# Side-chain substitutions in a minibinder against SoxS

The target was the regulatory protein SoxS from Alphaproteobacteria.

Target sequence: MRRLNVAGALVGSALLAGLSALPTPGTAAELIMVEQPGCSWCMVWNEEIGVAYPKTDEGKRAPLRRVDITDGWPEDLDNIQRERLTPTFILLEDGEEIARLRGYPGEHFFWPLLSDMLEQLEEHRKSGS

Starting binder sequence: QKPRLYREGNRPVFEMADGTRYRILADVDDPDAMVNFDFTTGTATIFYSDGTETEVPFERLPQ

Backbone model:
């Protein structure tokens, strides 16, 4: 093993802590939020959904990844159609787009619509796809 | 109050939680159009149902 000789035996725990923060047993889904500074409905989503999202079952199944379109489109998303309407939510599985929700329709409609997207993910997984 | 987007005639209006209102300076005849207000640039983008995009100014309305 060509391990880096790190000063202090406890640096391994810091490295392991970073790695152990990736619990992906059998799921590699993420929810992309396409956003930008000054976006009116992005601010509403952050306040109504975003604070709690990581703690929800939905948020644990599809952790949030923010993509600010003013920073340029990420290289690892080159196969995903770019989006200019913000916010837009793109559900990915292993870098493949499963579903997309353009715009934020308010809290009452967001959760059922996200549920429909997650159902499409489960159907995608069943088809061995 | 929750923020909301509604129409005054054919012009979309965004109302913030504090009651401040912003109106797009263009008629949007497409009822299915989606609108982004960008307060950093002071412009809004209209995403028409036919796929075209138009960038327009908006104005703050008096309280």
């Amino acid at each position: 093993m060509r391990r880096l000789n790190v000063a202090g035996a406890l640096v391994g725990s810091a490295l392991l802590a970073g790695l152990s923060a990736l619990p992906t047993p059998g799921t590699a889904a993420e929810l992309i939020m396409v956003e930008q500074p000054g976006c009116s409905w992005c601010m509403v989503w952050n306040e109504e959904i975003g604070v709690a999202y990581p703690k929800t079952d939905e948020g644990k199944r599809a952790p949030l990844r923010r993509v600010d379109i003013t920073d340029g489109w990420p290289e690892d998303l080159d196969n995903i159609q770019r989006e200019r309407l913000t916010p837009t939510f793109i559900l990915l599985e292993d870098g493949e787009e499963i579903a997309r929700l353009r715009g934020y329709p308010g809290e009452h409609f967001f959760w059922p619509l996200l549920s429909d997207m997650l159902e499409q993910l489960e159907e995608h997984r069943k088809s061995g796809s | 109050q929750k923020p909301r987007l509604y129409r005054e005639g054919n012009r979309p209006v965004f109302e913030m939680a504090d009651g401040t209102r912003y109106r797009i300076l263009a008629d949007v005849d497409d009822p299915d159009a989606m609108v982004n207000f960008d307060f950093t640039t002071g412009t809004a983008t209209i995403f028409y149902s036919d796929g075209t995009e138009t960038e327009v100014p908006f104005e703050r309305l008096p309280q």

All structures and outcomes described here were predicted computationally, and none was tested by experiment.

## The binder's fourth strand and its surroundings

Round 1 introduced R4→K + N36→D into the starting binder, and the variant was predicted to bind far more loosely. Binder N36, on the fourth strand, had rested against target T86 and hydrogen-bonded to its backbone and side chain, while binder R4 only grazed target W41. The variant could not be placed reliably. Aspartate lacks the amide's hydrogen-bond donor and adds a charge, which probably mattered more than the conservative change at position 4.

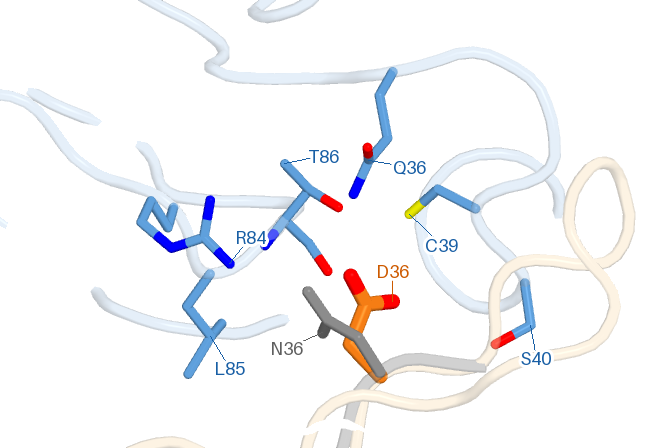
Binder N36→D, overlaid on the earlier pose, with the old side chain in gray, the new one in orange and target residues, including S40, L85 and T86, in blue. Dashes in these pictures mark polar contacts in a single prediction; the text goes by what most predictions agree on, which may be fewer bonds.

In round 2, the predicted binding of R4→Y + N36→G fell far short of the starting design's. No dependable complex emerged. Glycine removed the side chain that had engaged target T86 and may also have loosened the strand. Both rounds suggested a need for the asparagine, although both also altered binder R4.

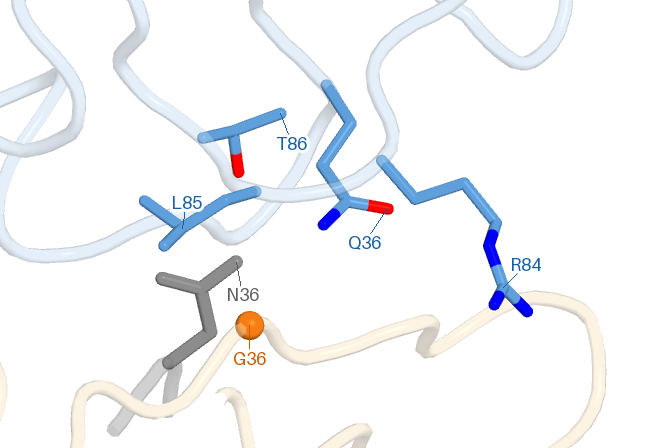
Binder N36→G beside target Q36, R84, L85 and T86.

The L5→M + F37→L mutant of round 3 looked like a large improvement in predicted binding and became the working design. Binder L37 kept the main-chain hydrogen bond that F37 had made with target S40, and added a bond from its backbone to that serine. On the first strand, binder M5 only brushed target W41, against which L5 had packed. Nearby, the backbone of binder V35 gained a bond to target W41 and binder N36 gained bonds to target S40, while binder T40 lost its bond to target G38. A smaller residue at 37 or a more flexible one at 5 may have let the fourth strand settle more favorably.

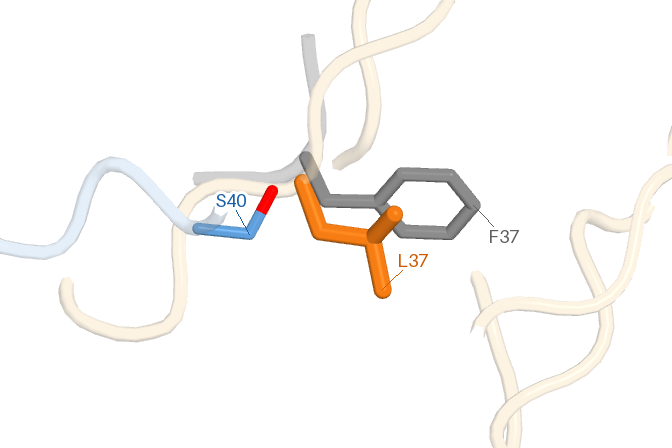
Binder F37→L beside target S40.

## The binder's loops and nonpolar contacts

Round 4 brought P12→Q + F39→L, with binding expected to be much looser than the working design's. Binder F39, in the loop after the fourth strand, had lain against target S40 and M43 and shared a main-chain hydrogen bond with target G38. The variant's placement was uncertain. Leucine may have covered this surface less well than the ring, although replacing binder P12, which had no lasting target contact, could have disturbed the fold.

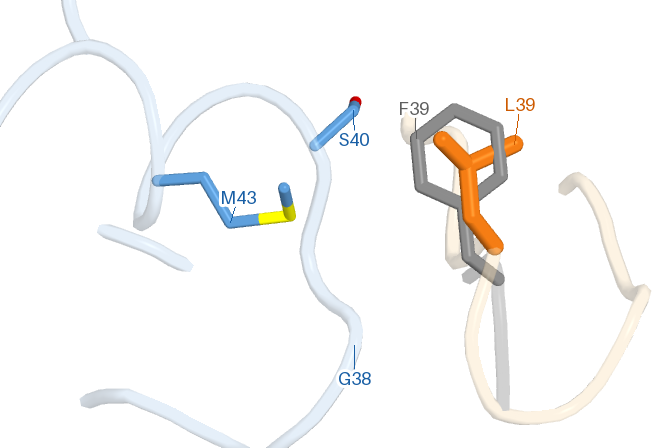
Binder F39→L, overlaid on the earlier pose, with target G38, S40 and M43.

In round 5, K2→D + M34→Q greatly underperformed the working design in modelled binding. Binder K2, in the N-terminal loop, had formed a salt bridge with target E107, and binder M34 had packed against target L85. No reliable pose was obtained. Placing an acid near a glutamate and a polar amide against a leucine were both plausible penalties.

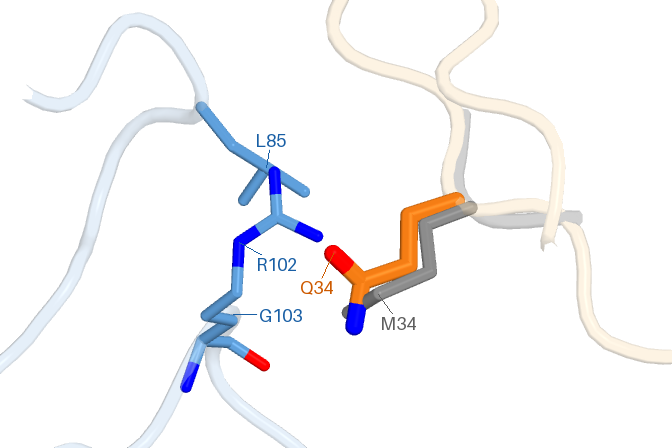
Binder M34→Q, overlaid on the earlier pose, with target L85, R102 and G103.

The K2→R + M5→F mutant of round 6 appeared to be a long step backward in predicted affinity. Binder R2 paired with target E48 instead of E107, and binder F5 made no persistent target contact. Although binder P3 gained packing against target W41, the bonds from binder V35 to target W41 and from binder N36 to target S40 disappeared. The bulky ring or the relocated salt bridge may have shifted the fourth strand.

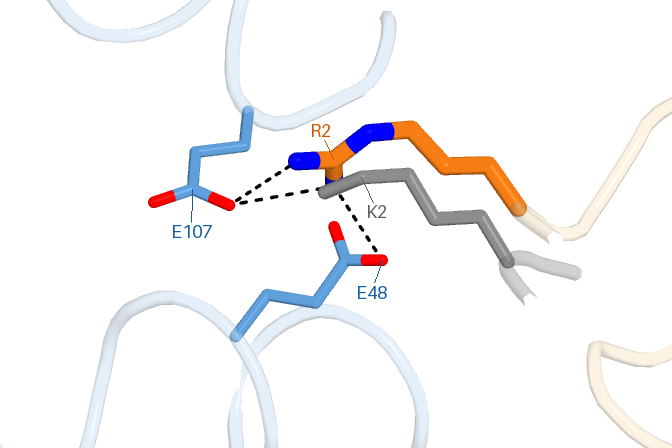
Binder K2→R with target E48 and E107.

For P3→M + V13→I, in round 7, computed affinity was much lower than the working design's. Binder P3 had rested on V44 in the target helix, whereas binder V13 had no regular partner on the target. The variant had no well-defined binding position. Proline's rigid ring may have both shaped the loop and supplied a compact nonpolar contact.

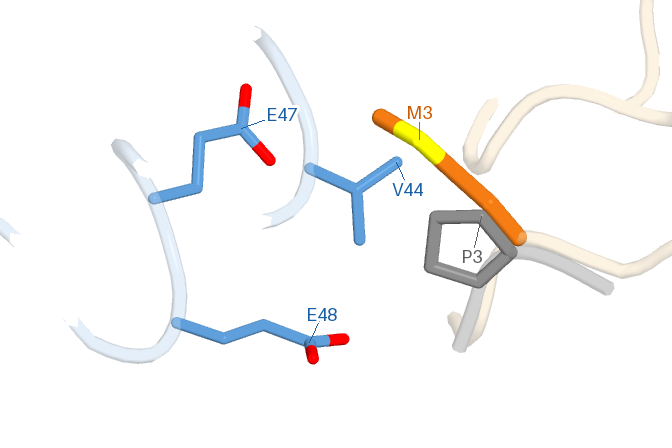
Binder P3→M with target V44, E47 and E48.

Round 8 combined P3→Y + F39→L, which was predicted to bind far more weakly. The substitutions replaced the side chains that had met target V44 and target S40 and M43, respectively, and the complex could not be modelled with confidence. Binder L39 had now appeared in two poor variants, though never alone.

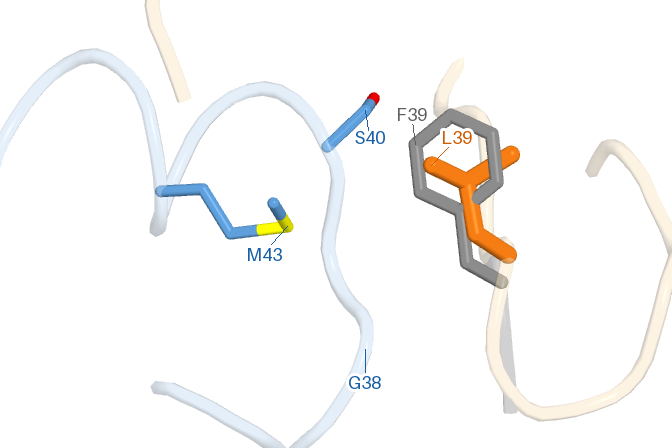
Binder F39→L, superimposed on the earlier pose, near target G38, S40 and M43.

## Contacts around target W41 and R84–T86

In round 9, the predicted binding of F14→I + E53→H lagged far behind the working design's. Binder F14, on the second strand, had covered target S40 and W41, while binder E53, on the sixth, had formed a salt bridge with target R84. No trustworthy pose resulted. A mostly neutral histidine would be a poor partner for arginine, and the branched isoleucine may have fitted badly beside the tryptophan.

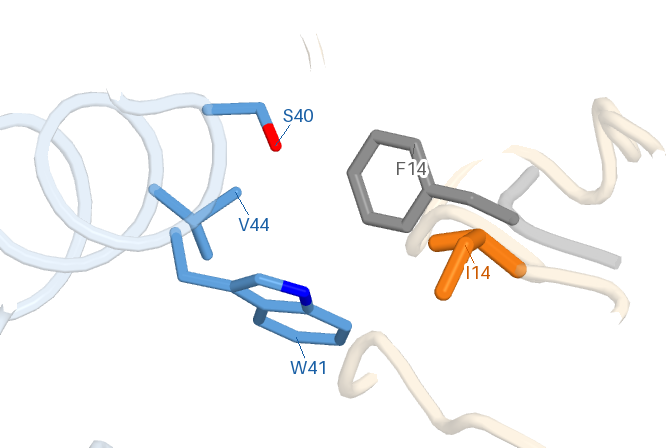
Binder F14→I with target S40, W41 and V44.

The M34→R + L37→F mutant of round 10 looked like a major setback in modelled affinity. It put a charge where binder M34 had met target L85 and restored the original ring at the position bonded to target S40. The variant could not be positioned reliably. Since the starting design had docked with F37, arginine was a likely contributor, though the reversion may also have undone the earlier gain.

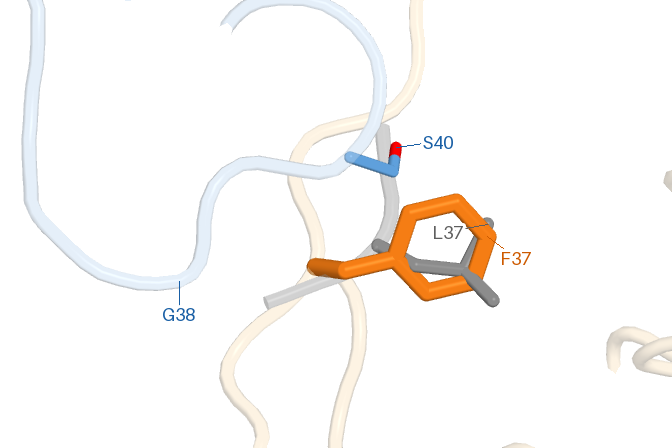
Binder L37→F, overlaid on the earlier pose, with target G38 and S40.

For K2→E + P3→L, in round 11, expected affinity was far lower. The binding geometry was unresolved, but glutamate could not have kept the salt bridge to target E107, and leucine lacked the rigidity of the proline beside target V44. As in round 5, an acid at binder position 2 accompanied a large loss.

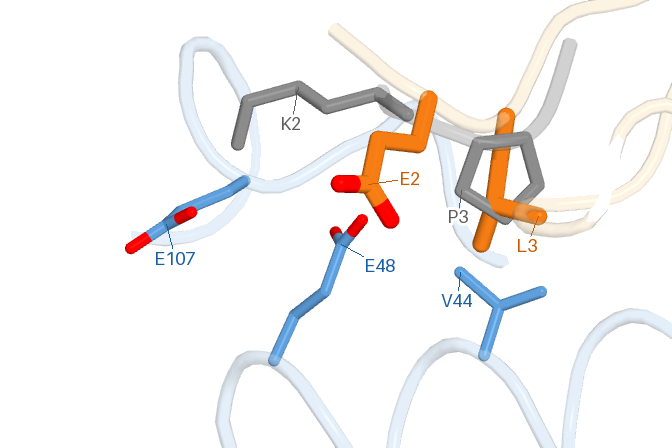
Binder K2→E + P3→L, overlaid on the earlier pose, with target V44, E48 and E107.

Round 12 introduced F14→Y + F47→L, for which much looser binding was predicted. Binder F47, on the fifth strand, had lain against target R84 and L85, where a flat ring can meet both the arginine's long side chain and the leucine. No credible pose emerged. Either the loss of that ring or the added hydroxyl near target S40 and W41 could have been responsible.

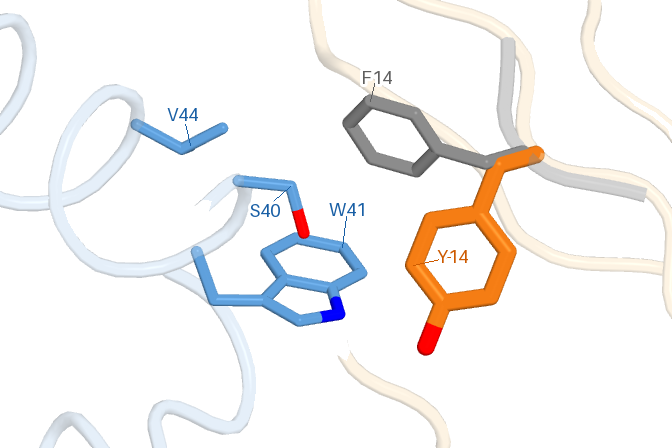
Binder F14→Y, overlaid on the earlier pose, with target S40, W41 and V44.

## The target's Q36–M43 segment and the adjacent loop

In round 13, N36→F + L37→Q fell well below the working design in computed binding. Binder N36 had been hydrogen-bonded to the backbones of target S40, W41 and T86 and to the side chains of S40 and T86. The variant yielded no dependable structure of the complex. Glutamine at 37 could in principle have kept the backbone bonds to target S40, so the loss of the asparagine's polar network seemed the likelier cause.

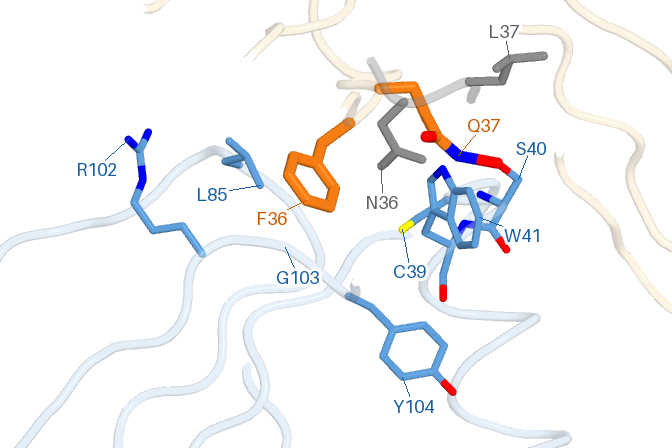
Binder N36→F + L37→Q with target residues including C39, S40, W41 and L85.

The F14→Q + D38→N mutant of round 14 appeared to be a large advance in predicted affinity and became the working design. Binder Q14 still packed against target W41 and now hydrogen-bonded to target S40. Binder D38 had only skimmed target Q36 through C39, whereas N38 bonded to the backbone of target P37 and rested on G38. An amide can donate a hydrogen bond to a backbone carbonyl, as a carboxylate cannot, which may explain the fit.

Elsewhere, binder P3 and M16 gained packing against target W41 and S40, respectively, and binder T40 recovered its bond to target G38. The bonds from binder V35 to target W41 and from binder N36 to target S40 were lost, so they were apparently dispensable here. Neither substitution could be credited alone.

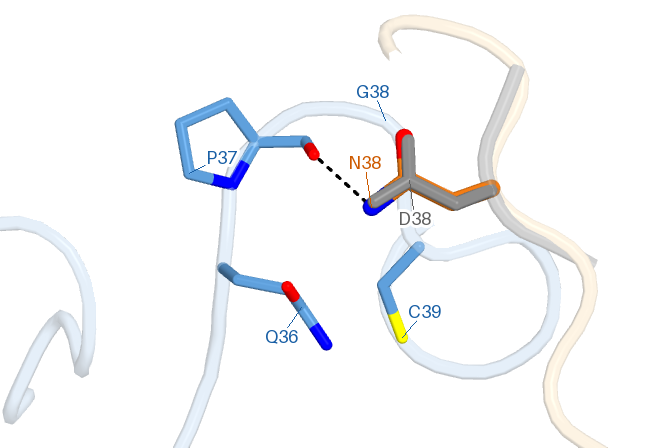
Binder D38→N with target Q36, P37, G38 and C39.

Round 15 applied N38→Q + F47→L, and binding was expected to be far weaker than the new working design's. The variant's position remained uncertain. Glutamine's extra methylene may have carried the amide past the backbone of target P37, while leucine again removed the ring beside target R84 and L85.

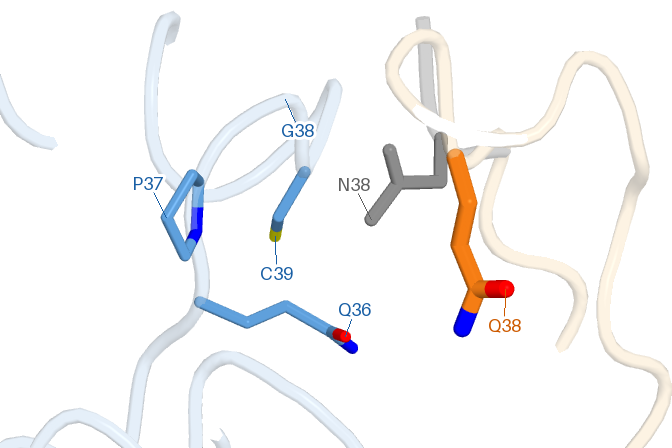
Binder N38→Q, overlaid on the earlier pose, with target Q36, P37, G38 and C39.

In round 16, F39→M + F47→R greatly underperformed the working design in predicted binding. No reliable complex was obtained. Methionine replaced the ring that had covered target S40 and M43, and arginine placed a positive charge near target R84, where repulsion was plausible.

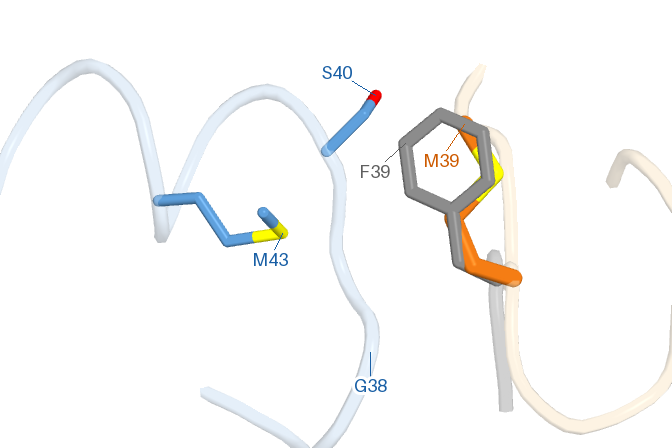
Binder F39→M, overlaid on the earlier pose, with target G38, S40 and M43.

For N36→F + F47→Y, in round 17, modelled affinity was much lower. The binder could not be placed with confidence. Tyrosine preserved a ring for target R84 and L85, but phenylalanine could not reproduce the asparagine's hydrogen bonds to target T86. This agreed with every earlier replacement of binder N36, although the tyrosine hydroxyl may also have contributed.

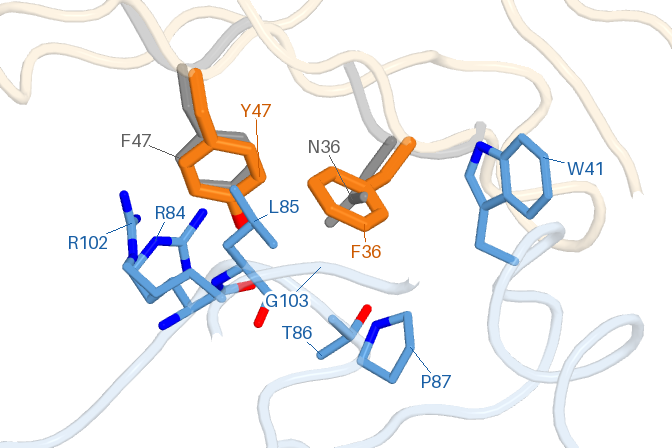
Binder N36→F + F47→Y, overlaid on the earlier pose, with target residues including W41, R84, L85 and T86.

## The interface as a whole

The best design was that of round 14, carrying L5→M + F14→Q + F37→L + D38→N. Its interface was modelled with confidence, and it was predicted to bind far better than the starting design.

Final binder sequence: QKPRMYREGNRPVQEMADGTRYRILADVDDPDAMVNLNFTTGTATIFYSDGTETEVPFERLPQ

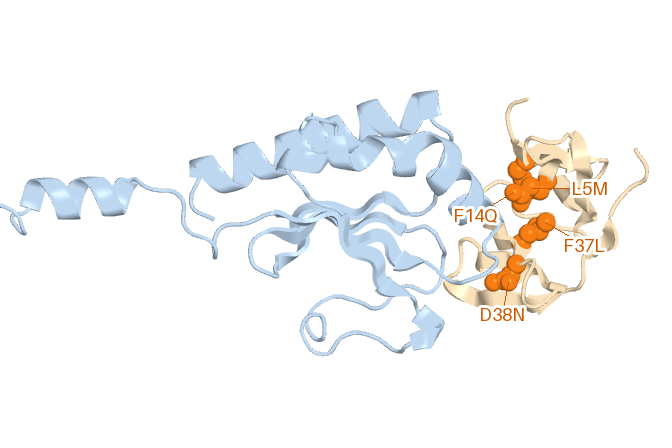
The final complex, with the target in pale blue, the binder in pale orange and the side chains that differ from the start as orange spheres.

Because substitutions came in pairs, preferences at single positions remained inferences. The predictions favored a binder whose fourth strand and following loop hydrogen-bonded along target P37–S40, through the backbones of binder L37 and F39 and the side chains of binder N38 and T40. They favored amides at the polar sites: binder N36 for target T86, binder N38 for target P37, and binder Q14 for target S40 beside W41. Leucine at binder position 37 was favored together with methionine at 5.

Around this center, the favored designs kept a compact P3 against target W41 and V44, nonpolar M16 and M34 against target S40 and L85, an aromatic F39 over target M43, and an aromatic F47 with an acidic E53 beside target R84. The predictions argued against replacing binder N36 or P3, lengthening N38, removing the rings at 39 and 47, placing polar or charged residues at 34, or putting an acid at 2.